The target is an MRM3-like substrate binding domain-containing protein from Streptomyces, possibly a single domain of it. Its site is a largely nonpolar patch formed by helices, strands and loops, with charged side chains nearby.

Target sequence: MTPIDAIKDPRIATARSLATRAGRDAAGLCLVEGPSLIRQARAAGARLAYVLTSVDATGDDPSLHAELCDAHMPVHTVRAGLLRKITGGAKPVDWLAVAHLPAPCSTVAPAGSPTRRPR

The starting binder is a helical miniprotein of 79 residues: QESSRRRRERRIQWLAISFFSKLLAEARRQKMSDEEIKKYVAAKAKSISVEELKKVLDEKEVKLFQAFLKRMMKQLEEQ

Its first helix makes most of the contacts, running from target A44 and P102 past L37 toward E33. Nothing here has been assayed, and all structures and effects on binding are a model's predictions. Each candidate carries substitutions in the binder and is compared with the reference, the best design up to that point.

## Candidate 1

With R to E at position 11 and E to D at position 26, both in helix 1, the modelled interface improves. Position 11 only grazes target A44 either way. E26 merely brushed target A19, whereas the shorter D26 forms a salt bridge with target R24. That pairing is a plausible source of the gain, though the charge reversal at 11 may contribute. Both substitutions enter the reference.

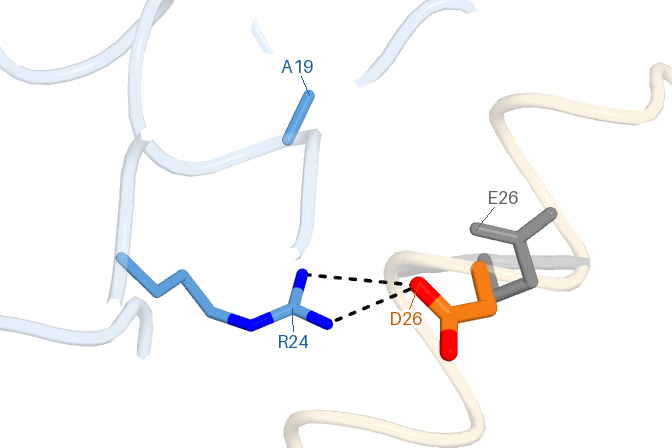
E to D at position 26 near target A19 and R24, with the old side chain gray, the new one orange and target residues blue. In every panel, a dashed line is a polar contact in that particular model; the description keeps to bonds found in a majority of the models.

## Candidate 2

R to S at position 10, A to R at position 25 and D to E at position 34 give far weaker predicted binding. No reliable pose emerges. In the reference, R10 rests on target A44, and D34 in helix 2 pairs with target K91. A25 sits close to target A19 and R24, where arginine could bring crowding and charge repulsion.

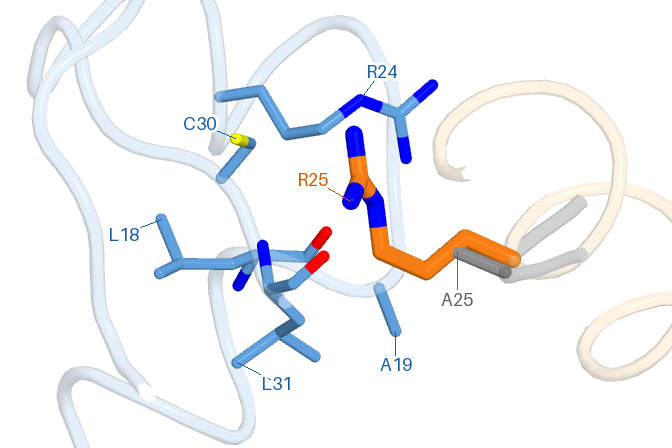
A to R at position 25, overlaid on the reference pose, with target A19, R24 and C30.

## Candidate 3

This candidate combines R to I at position 10, S to K at position 21 and D to E at position 34, and it ranks far worse. The model cannot place it confidently. Binder S21 lightly touches target L31, V32 and L37, a nonpolar setting that probably suits a long, charged lysine poorly. Changes at 10 and 34 recur, however, so the cause stays open.

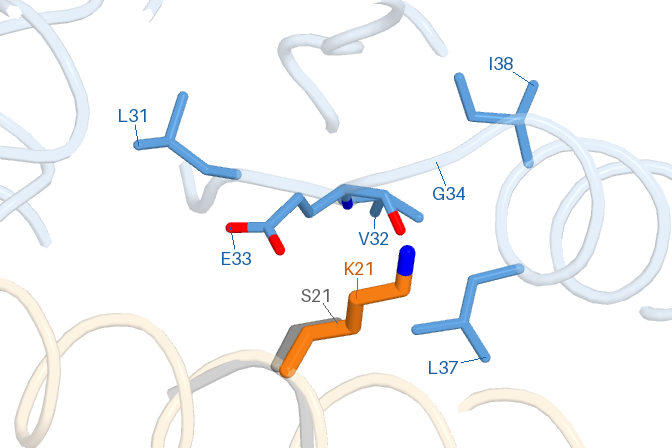
S to K at position 21, overlaid on the reference pose, with target L31, V32 and L37.

## Candidate 4

After R to K at position 28 and Q to N at position 75, the modelled interface deteriorates sharply. The pose becomes uncertain. R28 had lain against target T87 and formed a salt bridge with E33, while Q75 in helix 4 hydrogen-bonded to target Q40. Lysine keeps the charge but lacks arginine's flat, multidentate head, and asparagine shortens the amide's reach.

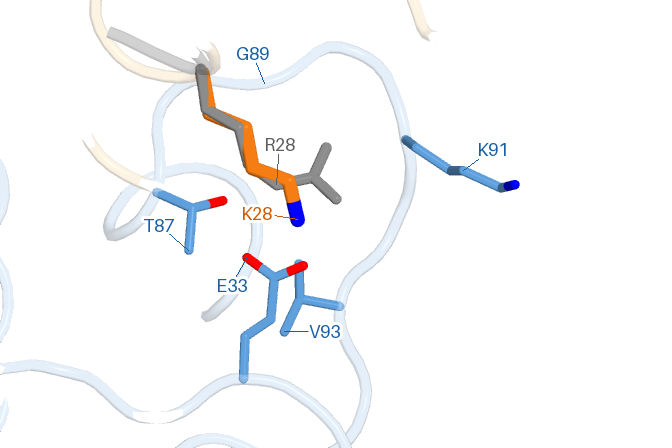
R to K at position 28, overlaid on the reference pose, with target E33 and T87.

## Candidate 5

Helix 1 takes S to F at position 18, F to K at position 20 and A to K at position 25, and the binder is predicted to bind far more weakly. No dependable pose remains. Phenylalanine may be too large where S18 meets target P102, and lysine is a poor replacement for the F20 ring on target L37. Position 25 again puts a positive charge near target R24.

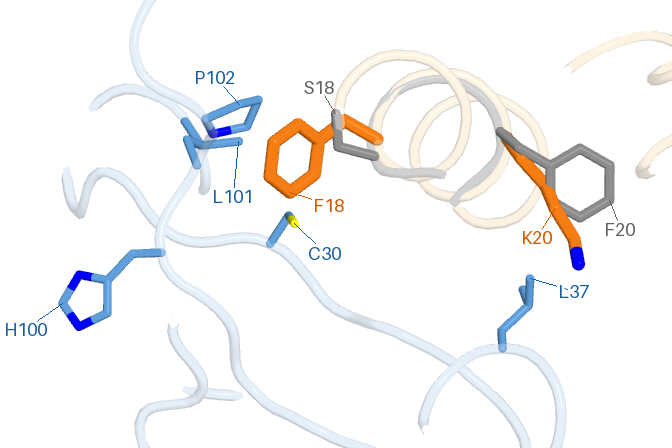
S to F at position 18 and F to K at position 20, overlaid on the reference pose, with target L37 and P102.

## Candidate 6

D to F at position 26, R to L at position 28 and R to W at position 29 underperform heavily in silico. The binder has no settled placement. These hydrophobic residues cannot make the salt bridges to target R24 and E33, a likely cost, and tryptophan also replaces an arginine that lay along target A19 and T20.

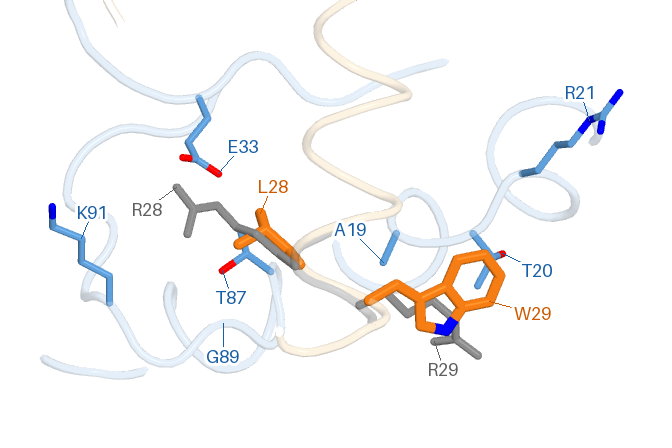
R to W at position 29 and R to L at position 28, overlaid on the reference pose, with target A19, T20, E33 and T87.

## Candidate 7

K to R at position 55, in helix 3, and L to R at position 57, in a loop, leave predicted binding about the same. Neither original residue held a steady target contact. R55 gains a hydrogen bond to the backbone of target A103, with no evident benefit, and R57 stays unengaged. Neither is kept.

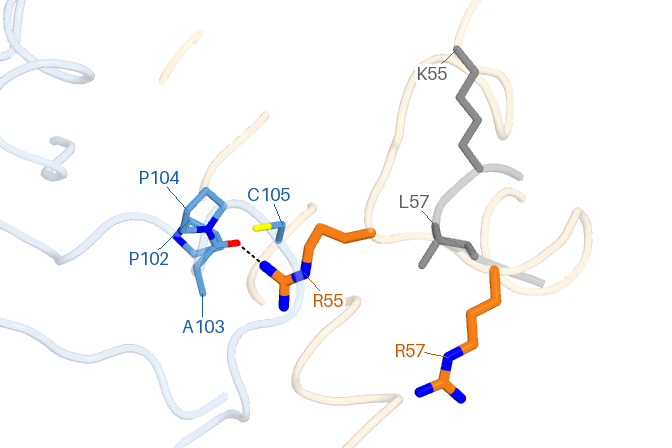
K to R at position 55 and L to R at position 57, with the old binder overlaid on the new pose, near target A103 and P104.

## Candidate 8

With E to K at position 11 and R to K at position 28, the design ranks far worse. Again there is no trustworthy pose. Position 11 has little contact and was already positive in the starting binder, so suspicion falls on position 28, where lysine apparently cannot reproduce arginine's fit against target E33 and T87.

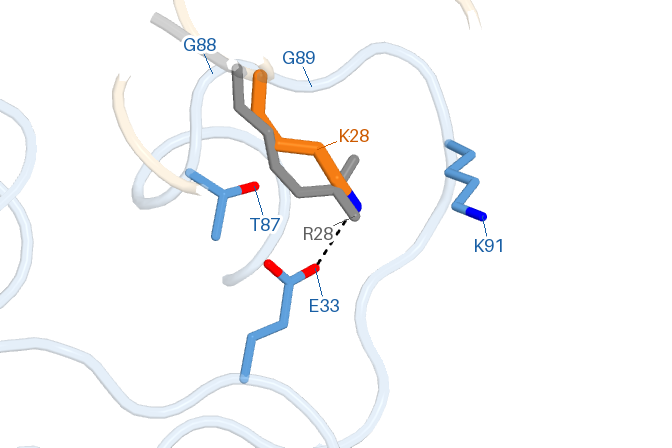
R to K at position 28, with target E33, T87 and K91.

## Candidate 9

Predicted binding is much weaker with R to P at position 10 and S to D at position 49. The binder adopts a different pose, with P10 against target R24, C30 and L101, whereas R10 lay on A44. Loop position 49 has no steady contact before or after. Proline lacks a backbone NH and may disturb helix 1.

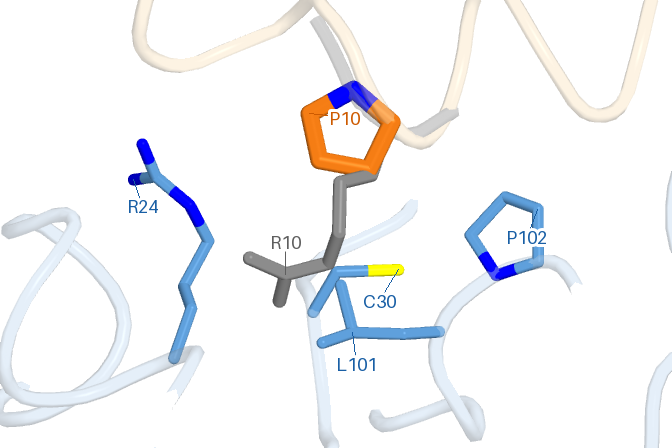
R to P at position 10, with the old binder overlaid on the new pose, near target R24, C30 and L101.

## Candidate 10

W to M at position 14 and K to Q at position 22 make the modelled interface deteriorate greatly. W14 filled a hydrophobic pocket of target C30, V32, A41, A46, A99 and P102, while methionine reaches only A46 and P102. Q22 still lies on target R24. The pose shifts toward new contacts with target A109 and P110, but D26 loses its salt bridge and R28 leaves target E33 and T87. The broad indole probably anchors the helix.

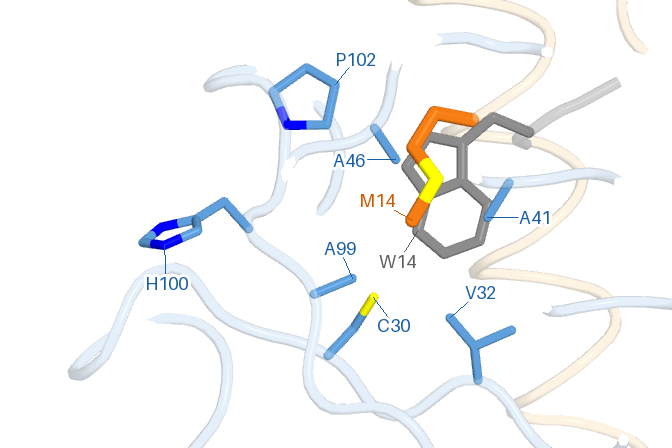
W to M at position 14, with target C30, V32, A41, A46, A99 and P102.

## Candidate 11

R to Y at position 10, K to Q at position 22 and Q to N at position 75 rank about level with the reference. Tyrosine covers target A44 as arginine did. Q22 adds a hydrogen bond to target R24 and touches P110, while N75 loses the bond to target Q40, so gains and losses may cancel. None is kept, but tolerance of Q22 and N75 points further toward M14 and K28 in the earlier losses.

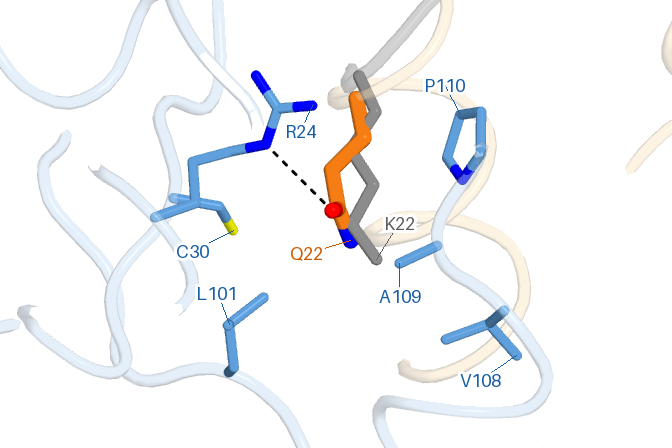
K to Q at position 22, with target R24 and P110.

## Candidate 12

The pair L to T at position 15 and R to Y at position 28 underperforms in silico. L15 packed against target P102, which the smaller, polar threonine hardly reaches. Tyrosine keeps contact with target E33 and T87, but a hydrogen bond replaces the salt bridge. A flat side chain with a polar tip may partly mimic arginine, though the cost cannot be divided between the two substitutions.

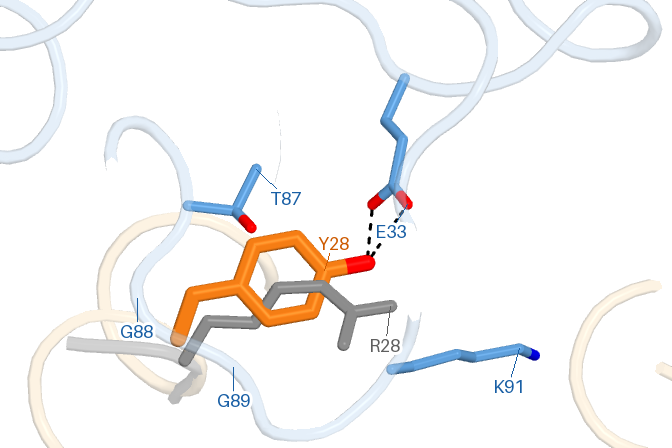
R to Y at position 28, with target E33 and T87.

## Candidate 13

W to V at position 14, D to Y at position 26 and V to L at position 56 are predicted to weaken binding greatly. The model finds no convincing pose. Valine is probably much too small for the tryptophan pocket, and tyrosine removes the charge facing target R24. Leucine also enlarges a helix 3 residue that rested on target V108.

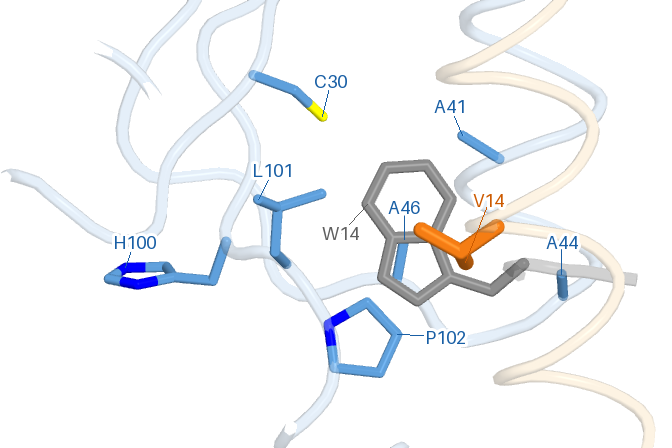
W to V at position 14, with target C30, A41, A46 and P102.

## Candidate 14

With S to I at position 18, S to W at position 21 and K to W at position 22, the binder ranks far worse. Its placement is unresolved. The serines face target P102 and the L31, V32 and L37 patch, and K22 lay on target R24. As in candidates 3 and 5, enlarging a serine may keep helix 1 from seating closely.

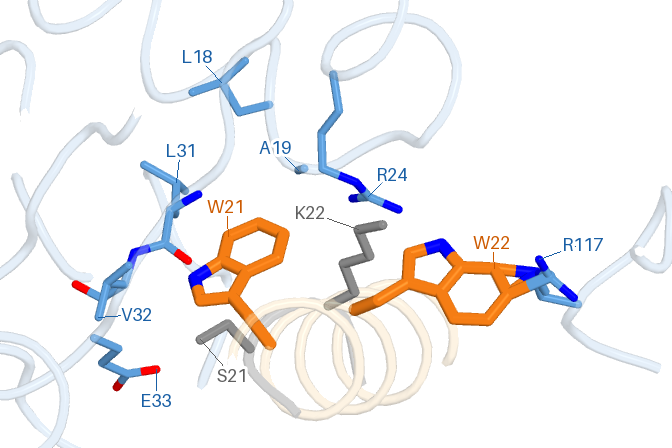
S to W at position 21 and K to W at position 22, with target R24, L31 and V32.

## Candidate 15

The modelled interface deteriorates severely with R to N at position 28, K to R at position 31 and Q to H at position 75. No pose is well supported. Asparagine is short and neutral, so it cannot preserve the salt bridge to target E33. The other substitutions alter hydrogen-bond partners of the target's G88 backbone and Q40, and may add to the loss.

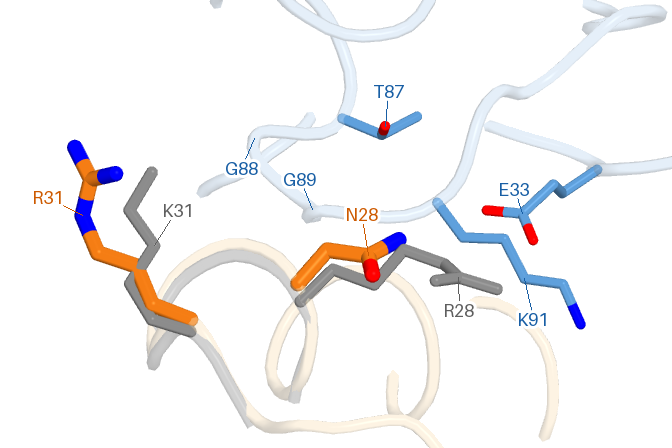
R to N at position 28 and K to R at position 31, overlaid on the reference pose, with target E33, T87 and G88.

## Candidate 16

L to M at position 24 and K to R at position 55 leave the ranking essentially unchanged. Binder L24, in helix 1, had no steady contact, and methionine only skims target E33. R55 makes no lasting contact this time, so its earlier hydrogen bond looks unreliable. The reference stays as it is.

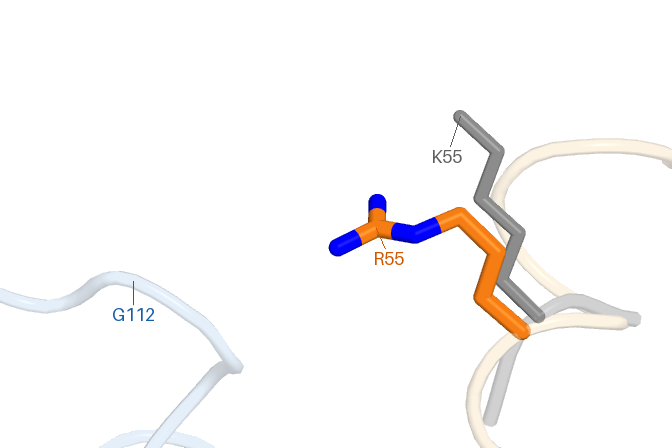
K to R at position 55, with target G112.

## Candidate 17

With F to L at position 19, K to N at position 22 and E to D at position 52, the binder is predicted to bind more tightly. F19 had no steady contact, but the smaller leucine settles against target C105, V108 and A109. N22 hydrogen-bonds to target R24, removing a like-charge pairing, while D52 in helix 3 just grazes target T107 and V108.

Binder L15 also gains target P104 and V108, and I48 gains P110, although binder M72 leaves target L37. Since Q22 made a similar hydrogen bond without a net gain, the added nonpolar packing is the likelier explanation, but it is not isolated. All three substitutions enter the reference.

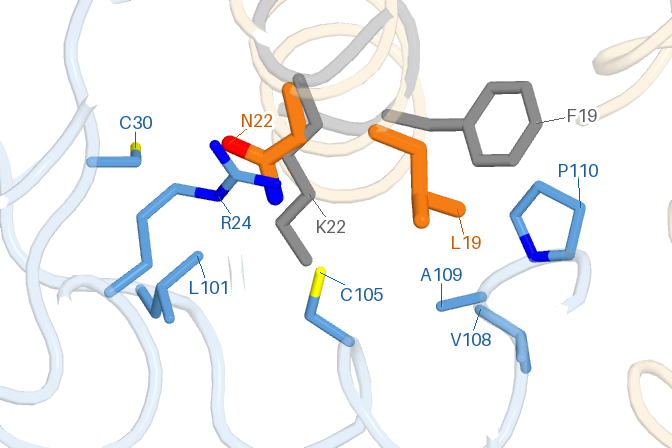
K to N at position 22 and F to L at position 19, with target R24, C105, V108 and A109.

## Candidate 18

I to W at position 17 and R to F at position 29 give far weaker predicted binding. I17 lay on target Q40 and A41. The new tryptophan takes over target C30 and V32, and W14 loses them, moving toward target G45 and H100. R10 leaves target A44, and F29 keeps target A19 but not T20. The two indoles seem to compete for one pocket.

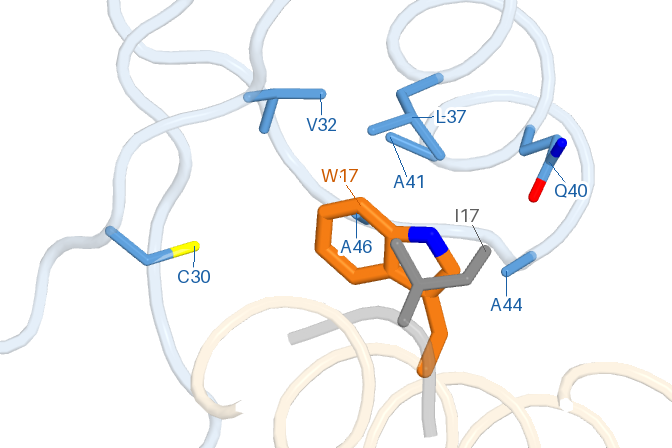
I to W at position 17, with target C30, V32, Q40, A41 and A46.

## What the target favors

The best design is candidate 17, which ranks far better than the start and has a confidently predicted interface. It carries E11, L19, N22, D26 and D52.

Final sequence: QESSRRRREREIQWLAISLFSNLLADARRQKMSDEEIKKYVAAKAKSISVEDLKKVLDEKEVKLFQAFLKRMMKQLEEQ

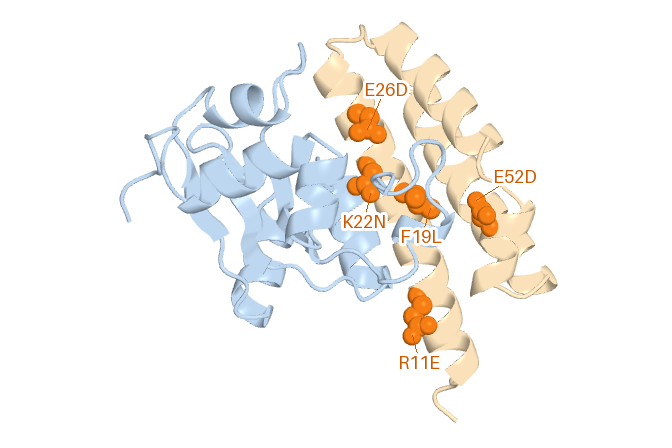
The whole final complex, with the target pale blue, the binder pale orange and side chains that differ from the start as orange spheres.

The predictions favor an interface built on helix 1, with W14 in the pocket around target C30, V32 and P102. Beside it, they favor a modest aliphatic residue at 17, F20 on target L37, and leucines at 15 and 19 against the target stretch from P102 to A109. Binder I48, L53 and V56 extend that nonpolar packing.

Among polar contacts, the models prefer R28 for target E33, and D26 with a neutral amide at 22 for target R24. D34 pairs with target K91 and Q75 with target Q40, though the latter bond appears dispensable. Position 10 accepts arginine or tyrosine over target A44.

The predictions argue against shrinking W14, crowding it with a second tryptophan, replacing R28 even with lysine, putting proline in helix 1, or enlarging the small residues at 18, 21 and 25. Because substitutions always came in groups, these preferences are inferences, best supported at positions 14 and 28.